Engineer: The target is a BlaI/MecI/CopY family transcriptional regulator from Tessaracoccus sp. OH4464_COT-324, and the binder is an antibody Fv.

Target: MVRMAPRGELEQRVMELLWAAQQPRTVAELHAELLAQRSLAYTTVMTVLDRLAKKGMASRRLVNRAWRYEPAEPQHIVVAREMHQHLVGLAPEMRDKVLARFQQLLDG

Starting design: VH: QVQLQESGPGLVAPSQSLSITCTVSGFSLTDYIVNWVRQPPGKGLEWLGMIDNEGNPDYNSALKSRLSISKDNSKSQVFLKMNSLHTDDTARYYCAREMDRVIDYWGQGTTLTVSS VL: DIVLTQSPASLSASVGETVTITCRASGNVGMYLAWYQQKQGKSPQLLVYYYQYLADGVPSRFSGSGSGTQYSLKINSLQPDDFGSYYCQHIDADTVTFGGGTKLEIK

Folding the sequences together gives this model.
Amino acid sequence: MVRMAPRGELEQRVMELLWAAQQPRTVAELHAELLAQRSLAYTTVMTVLDRLAKKGMASRRLVNRAWRYEPAEPQHIVVAREMHQHLVGLAPEMRDKVLARFQQLLDG
Amino acid sequence: QVQLQESGPGLVAPSQSLSITCTVSGFSLTDYIVNWVRQPPGKGLEWLGMIDNEGNPDYNSALKSRLSISKDNSKSQVFLKMNSLHTDDTARYYCAREMDRVIDYWGQGTTLTVSS
Amino acid sequence: DIVLTQSPASLSASVGETVTITCRASGNVGMYLAWYQQKQGKSPQLLVYYYQYLADGVPSRFSGSGSGTQYSLKINSLQPDDFGSYYCQHIDADTVTFGGGTKLEIK
């Protein structure tokens, strides 16, 4: 599996939209952006955002009677933590080899 | 199971004050706005005001001078106070929960009669 | 402040008929329009939110539509349980506004 657990595909897409946003987003704004890509219910987006907030992946505050969501942490912090989880348990020498190979993949 | 339940005095004399308590369960007052709405007998719905998740109230401008809304998060209670009652204030009073500009759950309401 | 004008004020219809109730706003309300059903002696219940989405448990014979200042609630194939009063409602940052209501009676 190439997706990061425990987030599902929609949760990941929502986090990507929040990280790309230049300001906090409402459920309505995110629903509109997602509708450009696929059909989905507003209540599905609302449930995903509530779940992300309860997991600590997003934070929210009430402004003008609507919840506004933003990432709890910058994308690079979250991604680096998730990458680190794949390295837990490796011997130091194997970890170094994996990181060197990863850099080669980035350089192309 | 989200529930809201209003309790109040039932009958009050003109010029006196009203105190109604809305007790909620199944959700936290720190996450939702609670609105107050009234309905005179045989008539439509009139918004009175609200209190937000942080405890900041806002009011119908026509009634603002007579209204006070407050809450106690630890008791799961929202309070409506209205001063200088008139017979025109006779109505059923509701509290109702709001999320993202949607009022989704209403209490059963409590009737206030203002009569001398 | 936004004013919501509902029409008709009352309507008589038979079981099985299709009816449409309209709500006209004095200014643009965008998506923030809802519909409520209120049966005699009961609290209002949410039917439609953000003008087009059905609340949980609402039958698909109900539908909401509209844009800008004109909104409609359509009830296909009326059932006995559908008779009562219907209200449109708008929320902006500062206020909540209700329409005057439409009473739907059995013919």

How does the antibody sit?

Analyst: All structures and outcomes here are computed, not measured, so real binding may differ. Numbering is sequential along each chain. Antibody residues carry VH or VL, and the rest are the target's.

Arg65, in a target loop, forms a salt bridge with VH Glu98 and a hydrogen bond with VH Asn35. VH CDR2 meets the strand residues Leu62 and Trp67, and CDR3 also reaches Trp67. VL CDR1 and CDR2 lie against the helical residues Ala28, His31 and Tyr42.

Engineer: With that as the baseline, what does VH Asn53Tyr/VL Tyr49Ser do?

Analyst: VH Asn53 rests against Leu62 and Trp67, and VL Tyr49 against Tyr42. Predicted affinity is lower, and the design cannot be placed reliably. Added bulk at one site or the lost aromatic ring at the other could be responsible.

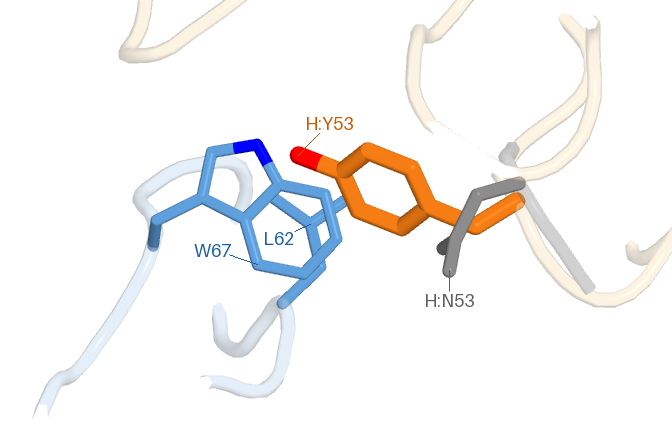
VH Asn53Tyr is overlaid on the earlier pose near Leu62 and Trp67, with the old side chain gray, the new one orange and target residues blue. Only one of the repeated predictions is pictured each time, with dashes for its possible hydrogen bonds; the text goes by what most predictions agree on, which may be fewer bonds.

Engineer: What about VH Glu98Tyr/Arg101His?

Analyst: VH Glu98 pairs with Arg65, while VH Arg101 hydrogen-bonds to the backbone of Asn64 and Arg65. The predicted effect is negative, with no dependable pose. Removing the countercharge for Arg65 is a plausible cause, though histidine also lacks arginine's reach.

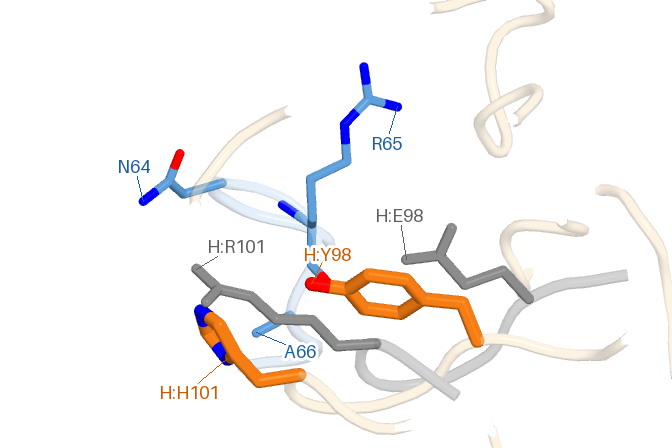
VH Glu98Tyr/Arg101His is shown with Asn64, Arg65 and Ala66.

Engineer: And VH Asp100Ala/VL Ala93Ile?

Analyst: VH Asp100 touches Val27 and Trp67 and hydrogen-bonds to the Trp67 backbone. VL Ala93 sits against Asn64. This pair lowers predicted affinity and leaves the pose uncertain. Alanine has no side-chain hydrogen bond to offer, and isoleucine may crowd the loop.

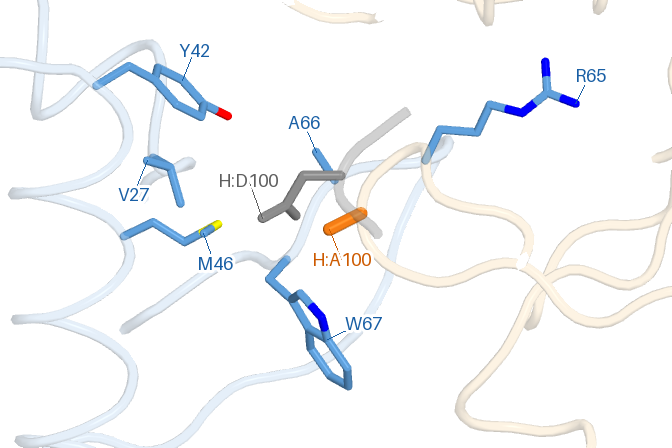
VH Asp100Ala is shown among Val27, Tyr42, Arg65 and Trp67.

Engineer: How does VH Val102Ile fare?

Analyst: The valine has no consistent target contact. Predicted affinity is about the same, so the baseline stays. Isoleucine reaches Tyr42, and VL Asp56 gains a hydrogen bond to Thr43, but these additions apparently count for little.

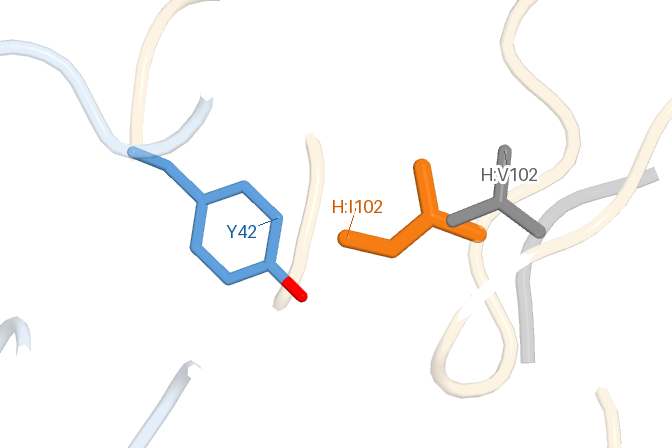
VH Val102Ile is shown beside Tyr42.

Engineer: What happens with VH Asp100Asn/VL Val96Thr?

Analyst: VH Asp100 has its Val27 and Trp67 contacts, and VL Val96 only grazes Arg65. Predicted affinity is higher, and this becomes the baseline. VH Asn100 keeps the bond to the Trp67 backbone. VL Thr96 and the VL Thr95 backbone now hydrogen-bond to Arg65, although VH Asp31 loses its backbone bond to Trp67. Threonine supplies a hydroxyl in a valine-sized side chain, which should suit arginine, but either substitution could account for the gain.

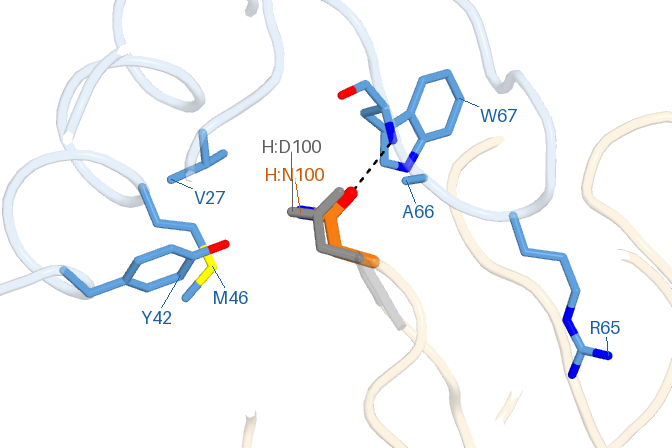
VH Asp100Asn is shown among Val27, Tyr42, Arg65 and Trp67.

Engineer: What does VH Asn53Asp do?

Analyst: In this baseline, the asparagine leans on Trp67. The predicted effect is neutral, and the substitution is not kept. Aspartate touches both Leu62 and Trp67, while VH Met99 reaches Met46 and VH Asn100 bonds to Tyr42. The position seems indifferent to the added charge when the shape is preserved.

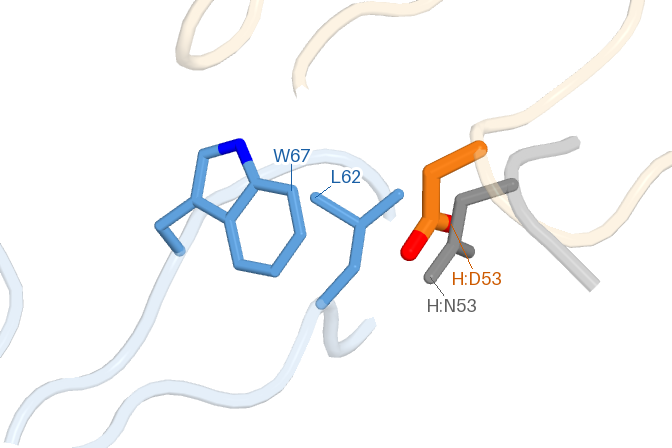
VH Asn53Asp is shown with Leu62 and Trp67.

Engineer: And VH Asn35Leu/VL Asp92Pro?

Analyst: VH Asn35 hydrogen-bonds to Arg65, which VL Asp92 just brushes. Predicted affinity is much lower, and no trustworthy pose emerges. Leucine cannot replace that bond, and proline may distort VL CDR3, so both could disturb the site holding Arg65.

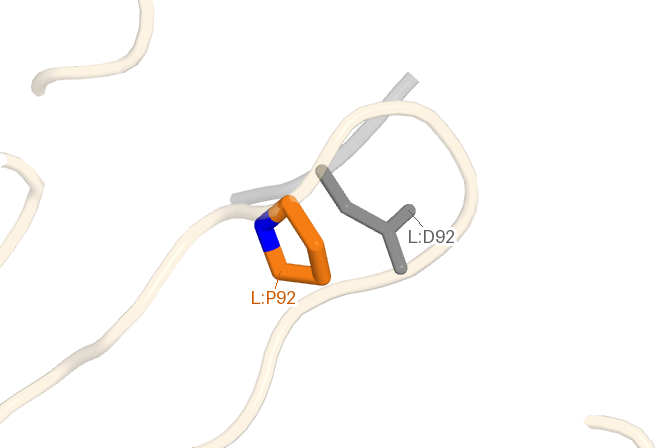
VL Asp92Pro is shown with no target residue near enough to draw.

Engineer: What about VH Met99Ile?

Analyst: The methionine lies against Trp67. The predicted effect is positive, so the baseline takes this substitution. Isoleucine contacts Met46 instead. Its branched, less flexible side chain may steady CDR3 against this hydrophobic patch, though the contact swap alone does not explain the gain.

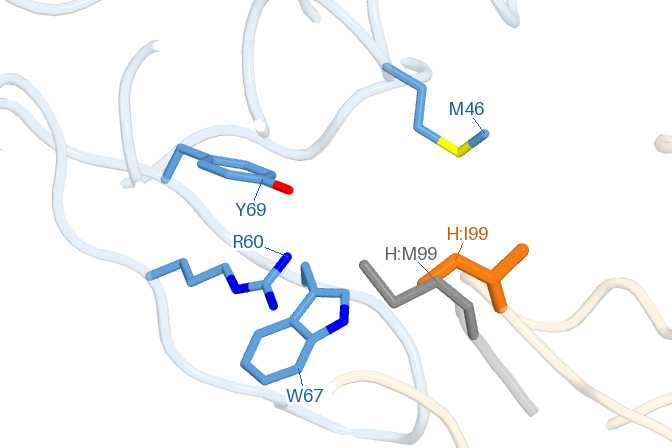
VH Met99Ile is shown with Met46, Arg60, Trp67 and Tyr69.

Engineer: How does VH Asp31His/Ile33Thr turn out?

Analyst: VH Asp31 now has a salt bridge to Arg60 and a backbone hydrogen bond to Trp67. VH Ile33 covers Leu62 and Arg65. The predicted effect is strongly negative. Histidine only skims Arg60 and Trp67, and threonine makes no lasting contact. Losing charge pairing and hydrophobic cover together probably explains the drop.

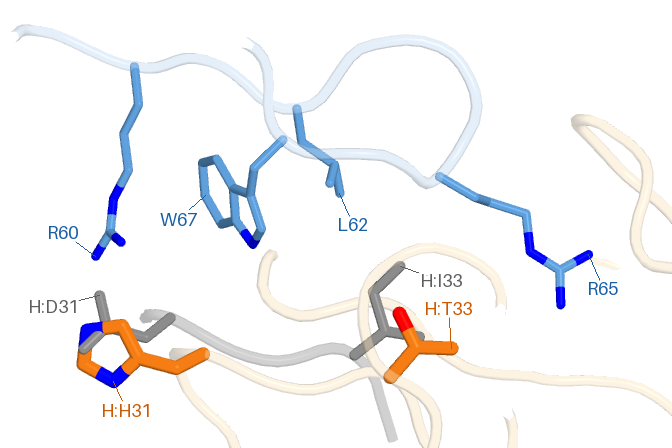
VH Asp31His/Ile33Thr is shown with Arg60, Leu62, Arg65 and Trp67.

Engineer: What comes of VH Asn53Asp/VL Tyr53Leu?

Analyst: Here VH Asn53 makes only light contact with Leu62 and Trp67, and VL Tyr53 rests on His31. Predicted affinity comes out higher, and both are carried forward. The aspartate settles against Leu62 and Trp67, while the leucine meets Tyr42, whose ring suits a nonpolar partner. The aspartate's earlier neutral result points toward the leucine, but that comparison involves a different baseline.

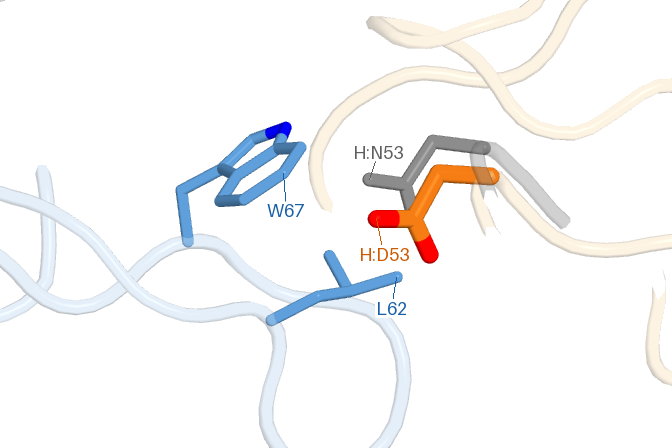
VH Asn53Asp is shown against Leu62 and Trp67.

Engineer: And VH Asn100Gln/VL Gln52Ser?

Analyst: VH Asn100 hydrogen-bonds to Tyr42 and the Trp67 backbone, whereas VL Gln52 has no regular target partner. This design has far lower predicted affinity. VH Gln100 touches Trp67 without either bond, and VL Ser52 stays uninvolved. Some new packing appears elsewhere, but VH Asp31 loses Arg60 and Trp67, and VL Tyr49 loses Tyr42. The longer amide may be shifting the interface, although it is not isolated here.

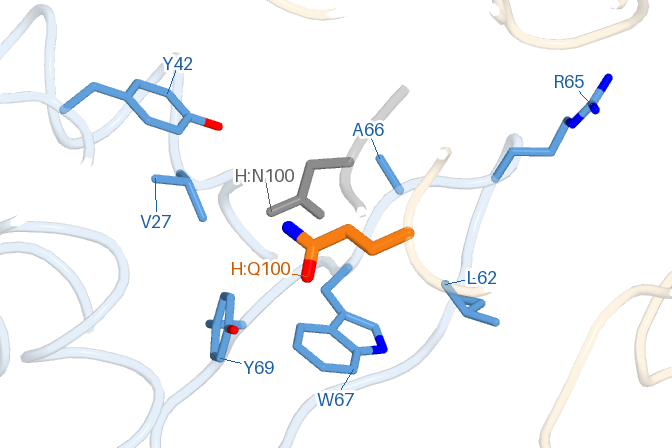
VH Asn100Gln is shown among Val27, Tyr42, Leu62, Arg65 and Trp67.

Engineer: What does VL Tyr50Val/Thr96Gln do?

Analyst: VL Tyr50 contacts Ala28 and Tyr42, hydrogen-bonding to the latter, and VL Thr96 bonds to Arg65. The pair has a large negative predicted effect. Valine scarcely reaches Tyr42, and glutamine touches Arg65 without a hydrogen bond. VL Leu53 picks up His31, but the bond from VH Asn100 to Tyr42 is among further losses. Both the helical patch and the arginine site seem to suffer.

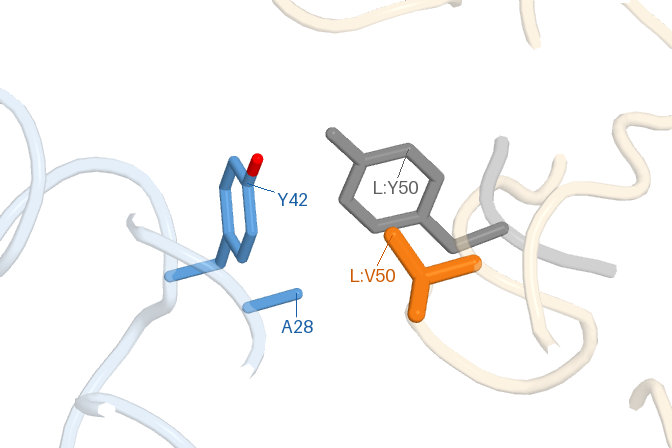
VL Tyr50Val is shown with Ala28 and Tyr42.

Engineer: What about VH Asn100Asp by itself?

Analyst: The asparagine bonds to Tyr42 and the Trp67 backbone. With the starting residue restored, predicted affinity is much lower. Aspartate keeps both bonds, VH Ile99 gains Trp67 and VL Met31 loses Ala28, which hardly explains so large a drop. Possibly a charge is costly to bury here, whereas a neutral amide makes the same bonds more cheaply.

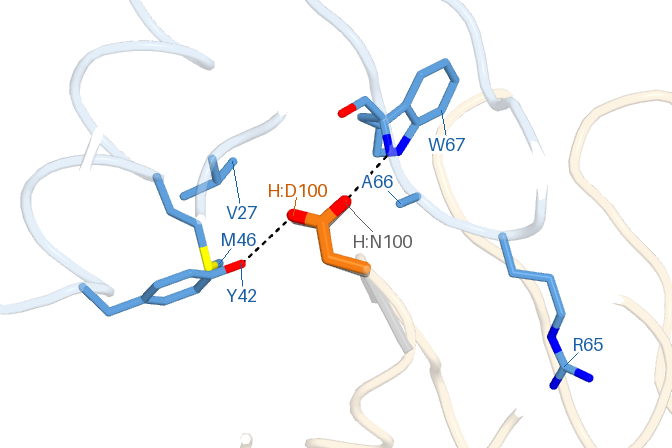
VH Asn100Asp is shown with Val27, Tyr42, Met46, Arg65 and Trp67.

Engineer: How does VH Ile33Leu/VL Asp94Lys fare?

Analyst: VH Ile33 lies against Leu62 and Arg65, and VL Asp94 is at the fringe of Arg65. The predicted effect is positive, making this the baseline. The new residues have the same contacts as the old, so the reason is unclear. Leucine might fit more comfortably, or the charge reversal might help indirectly.

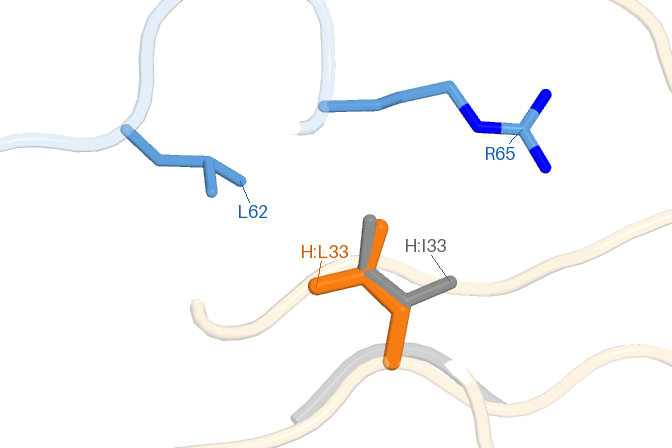
VH Ile33Leu is shown with Leu62 and Arg65.

Engineer: And VL Thr95Glu/Thr96Arg?

Analyst: Both threonines hydrogen-bond to Arg65, VL Thr95 through its backbone. Predicted affinity is far lower, and the model finds no convincing placement. A long, positive side chain at VL 96 could crowd and repel Arg65, and the glutamate may also unsettle the loop.

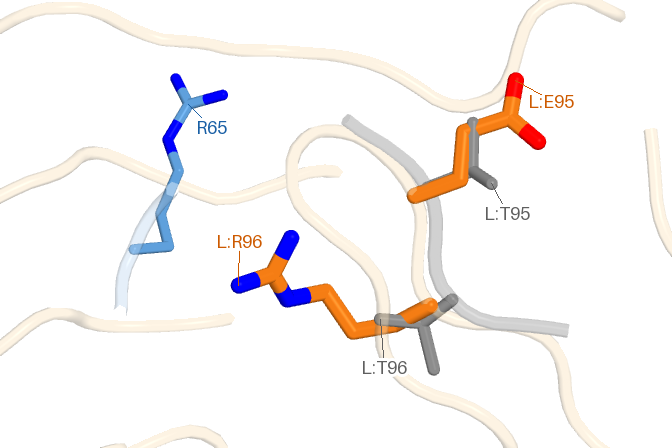
VL Thr95Glu/Thr96Arg is shown near Arg65.

Engineer: What happens with VH Asp53Ile/Arg101Lys?

Analyst: VH Asp53 touches Trp67. VH Arg101 lies along Asn64 and Arg65, bonding to the backbone of each. Together the substitutions have a negative predicted effect. Isoleucine contacts Leu62 and Trp67, while lysine keeps Arg65 but loses Asn64. Arginine's broad guanidinium group may matter beyond its charge, though the isoleucine could share the cost.

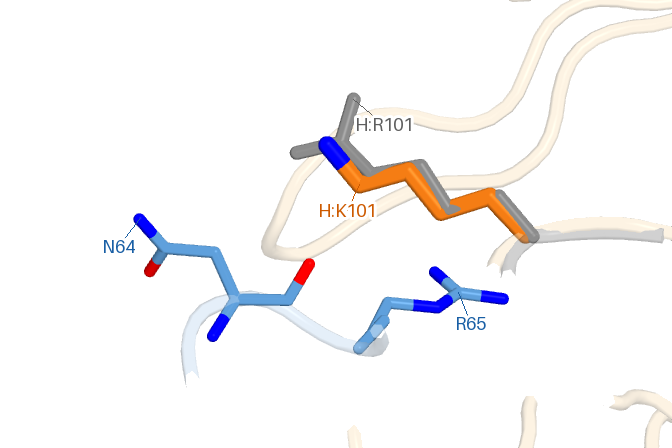
VH Arg101Lys is shown with Asn64 and Arg65.

Engineer: What about VH Asp53Leu?

Analyst: The aspartate again starts against Trp67. Predicted affinity is lower. Leucine reaches Leu62 as well as Trp67, but VH Leu33 loses Leu62 and Arg65, and VH Asp31 loses its backbone bond to Trp67. A hydrophobic residue here appears to displace useful neighbors, consistent with the tyrosine and isoleucine designs.

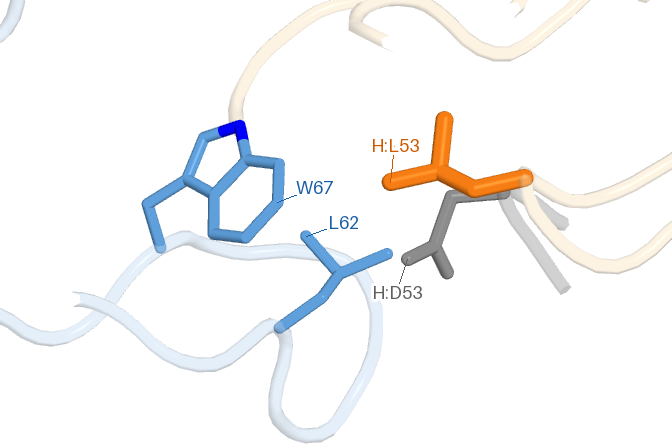
VH Asp53Leu is shown with Leu62 and Trp67.

Engineer: Which design is best overall?

Analyst: The one carrying VH Ile33Leu/Asn53Asp/Met99Ile/Asp100Asn and VL Tyr53Leu/Asp94Lys/Val96Thr. Its predicted affinity is much higher than the starting design's, with moderate confidence in the modelled interface.

Final design: VH: QVQLQESGPGLVAPSQSLSITCTVSGFSLTDYLVNWVRQPPGKGLEWLGMIDDEGNPDYNSALKSRLSISKDNSKSQVFLKMNSLHTDDTARYYCAREINRVIDYWGQGTTLTVSS VL: DIVLTQSPASLSASVGETVTITCRASGNVGMYLAWYQQKQGKSPQLLVYYYQLLADGVPSRFSGSGSGTQYSLKINSLQPDDFGSYYCQHIDAKTTTFGGGTKLEIK

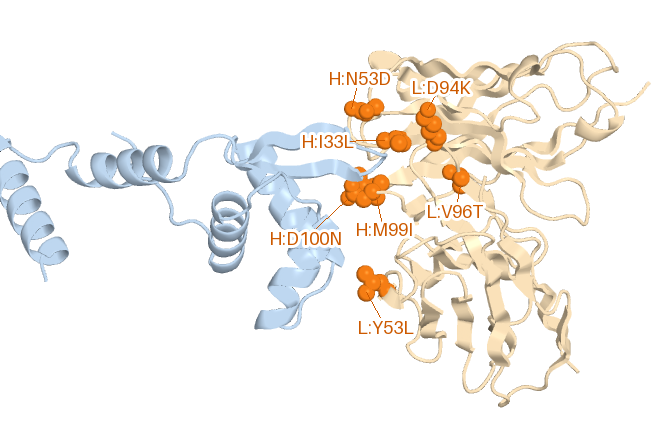
The final complex shows the target in pale blue, the binder in pale orange and the substituted side chains as orange spheres.

Engineer: What does this target want from a binder?

Analyst: The predictions favor a close-fitting site for Arg65. It combines an acid at VH 98, small hydrogen-bonding side chains at VH 35 and VL 96, backbone bonds from VL CDR3, and nonpolar cover from VH Leu33, VH Met50 and VL Ile91. Arginine at VH 101 holds the backbone of the same target loop.

Along the strands, they favor an acid at VH 31 for Arg60, a small polar residue at VH 53, and asparagine at VH 100 linking the Trp67 backbone to Tyr42. Isoleucine is preferred to methionine at VH 99, although it has no steady contact in the final model. On the helical side, VL Tyr49, VL Tyr50 and VL Leu53 give Tyr42 aromatic and aliphatic partners.

They disfavor aspartate at VH 100 and leucine at VH 53. With less certainty, since the evidence comes from paired substitutions, they also argue against lengthening VH 100 or VL 96, shrinking the VL tyrosines, and removing the polar partners of Arg60 and Arg65.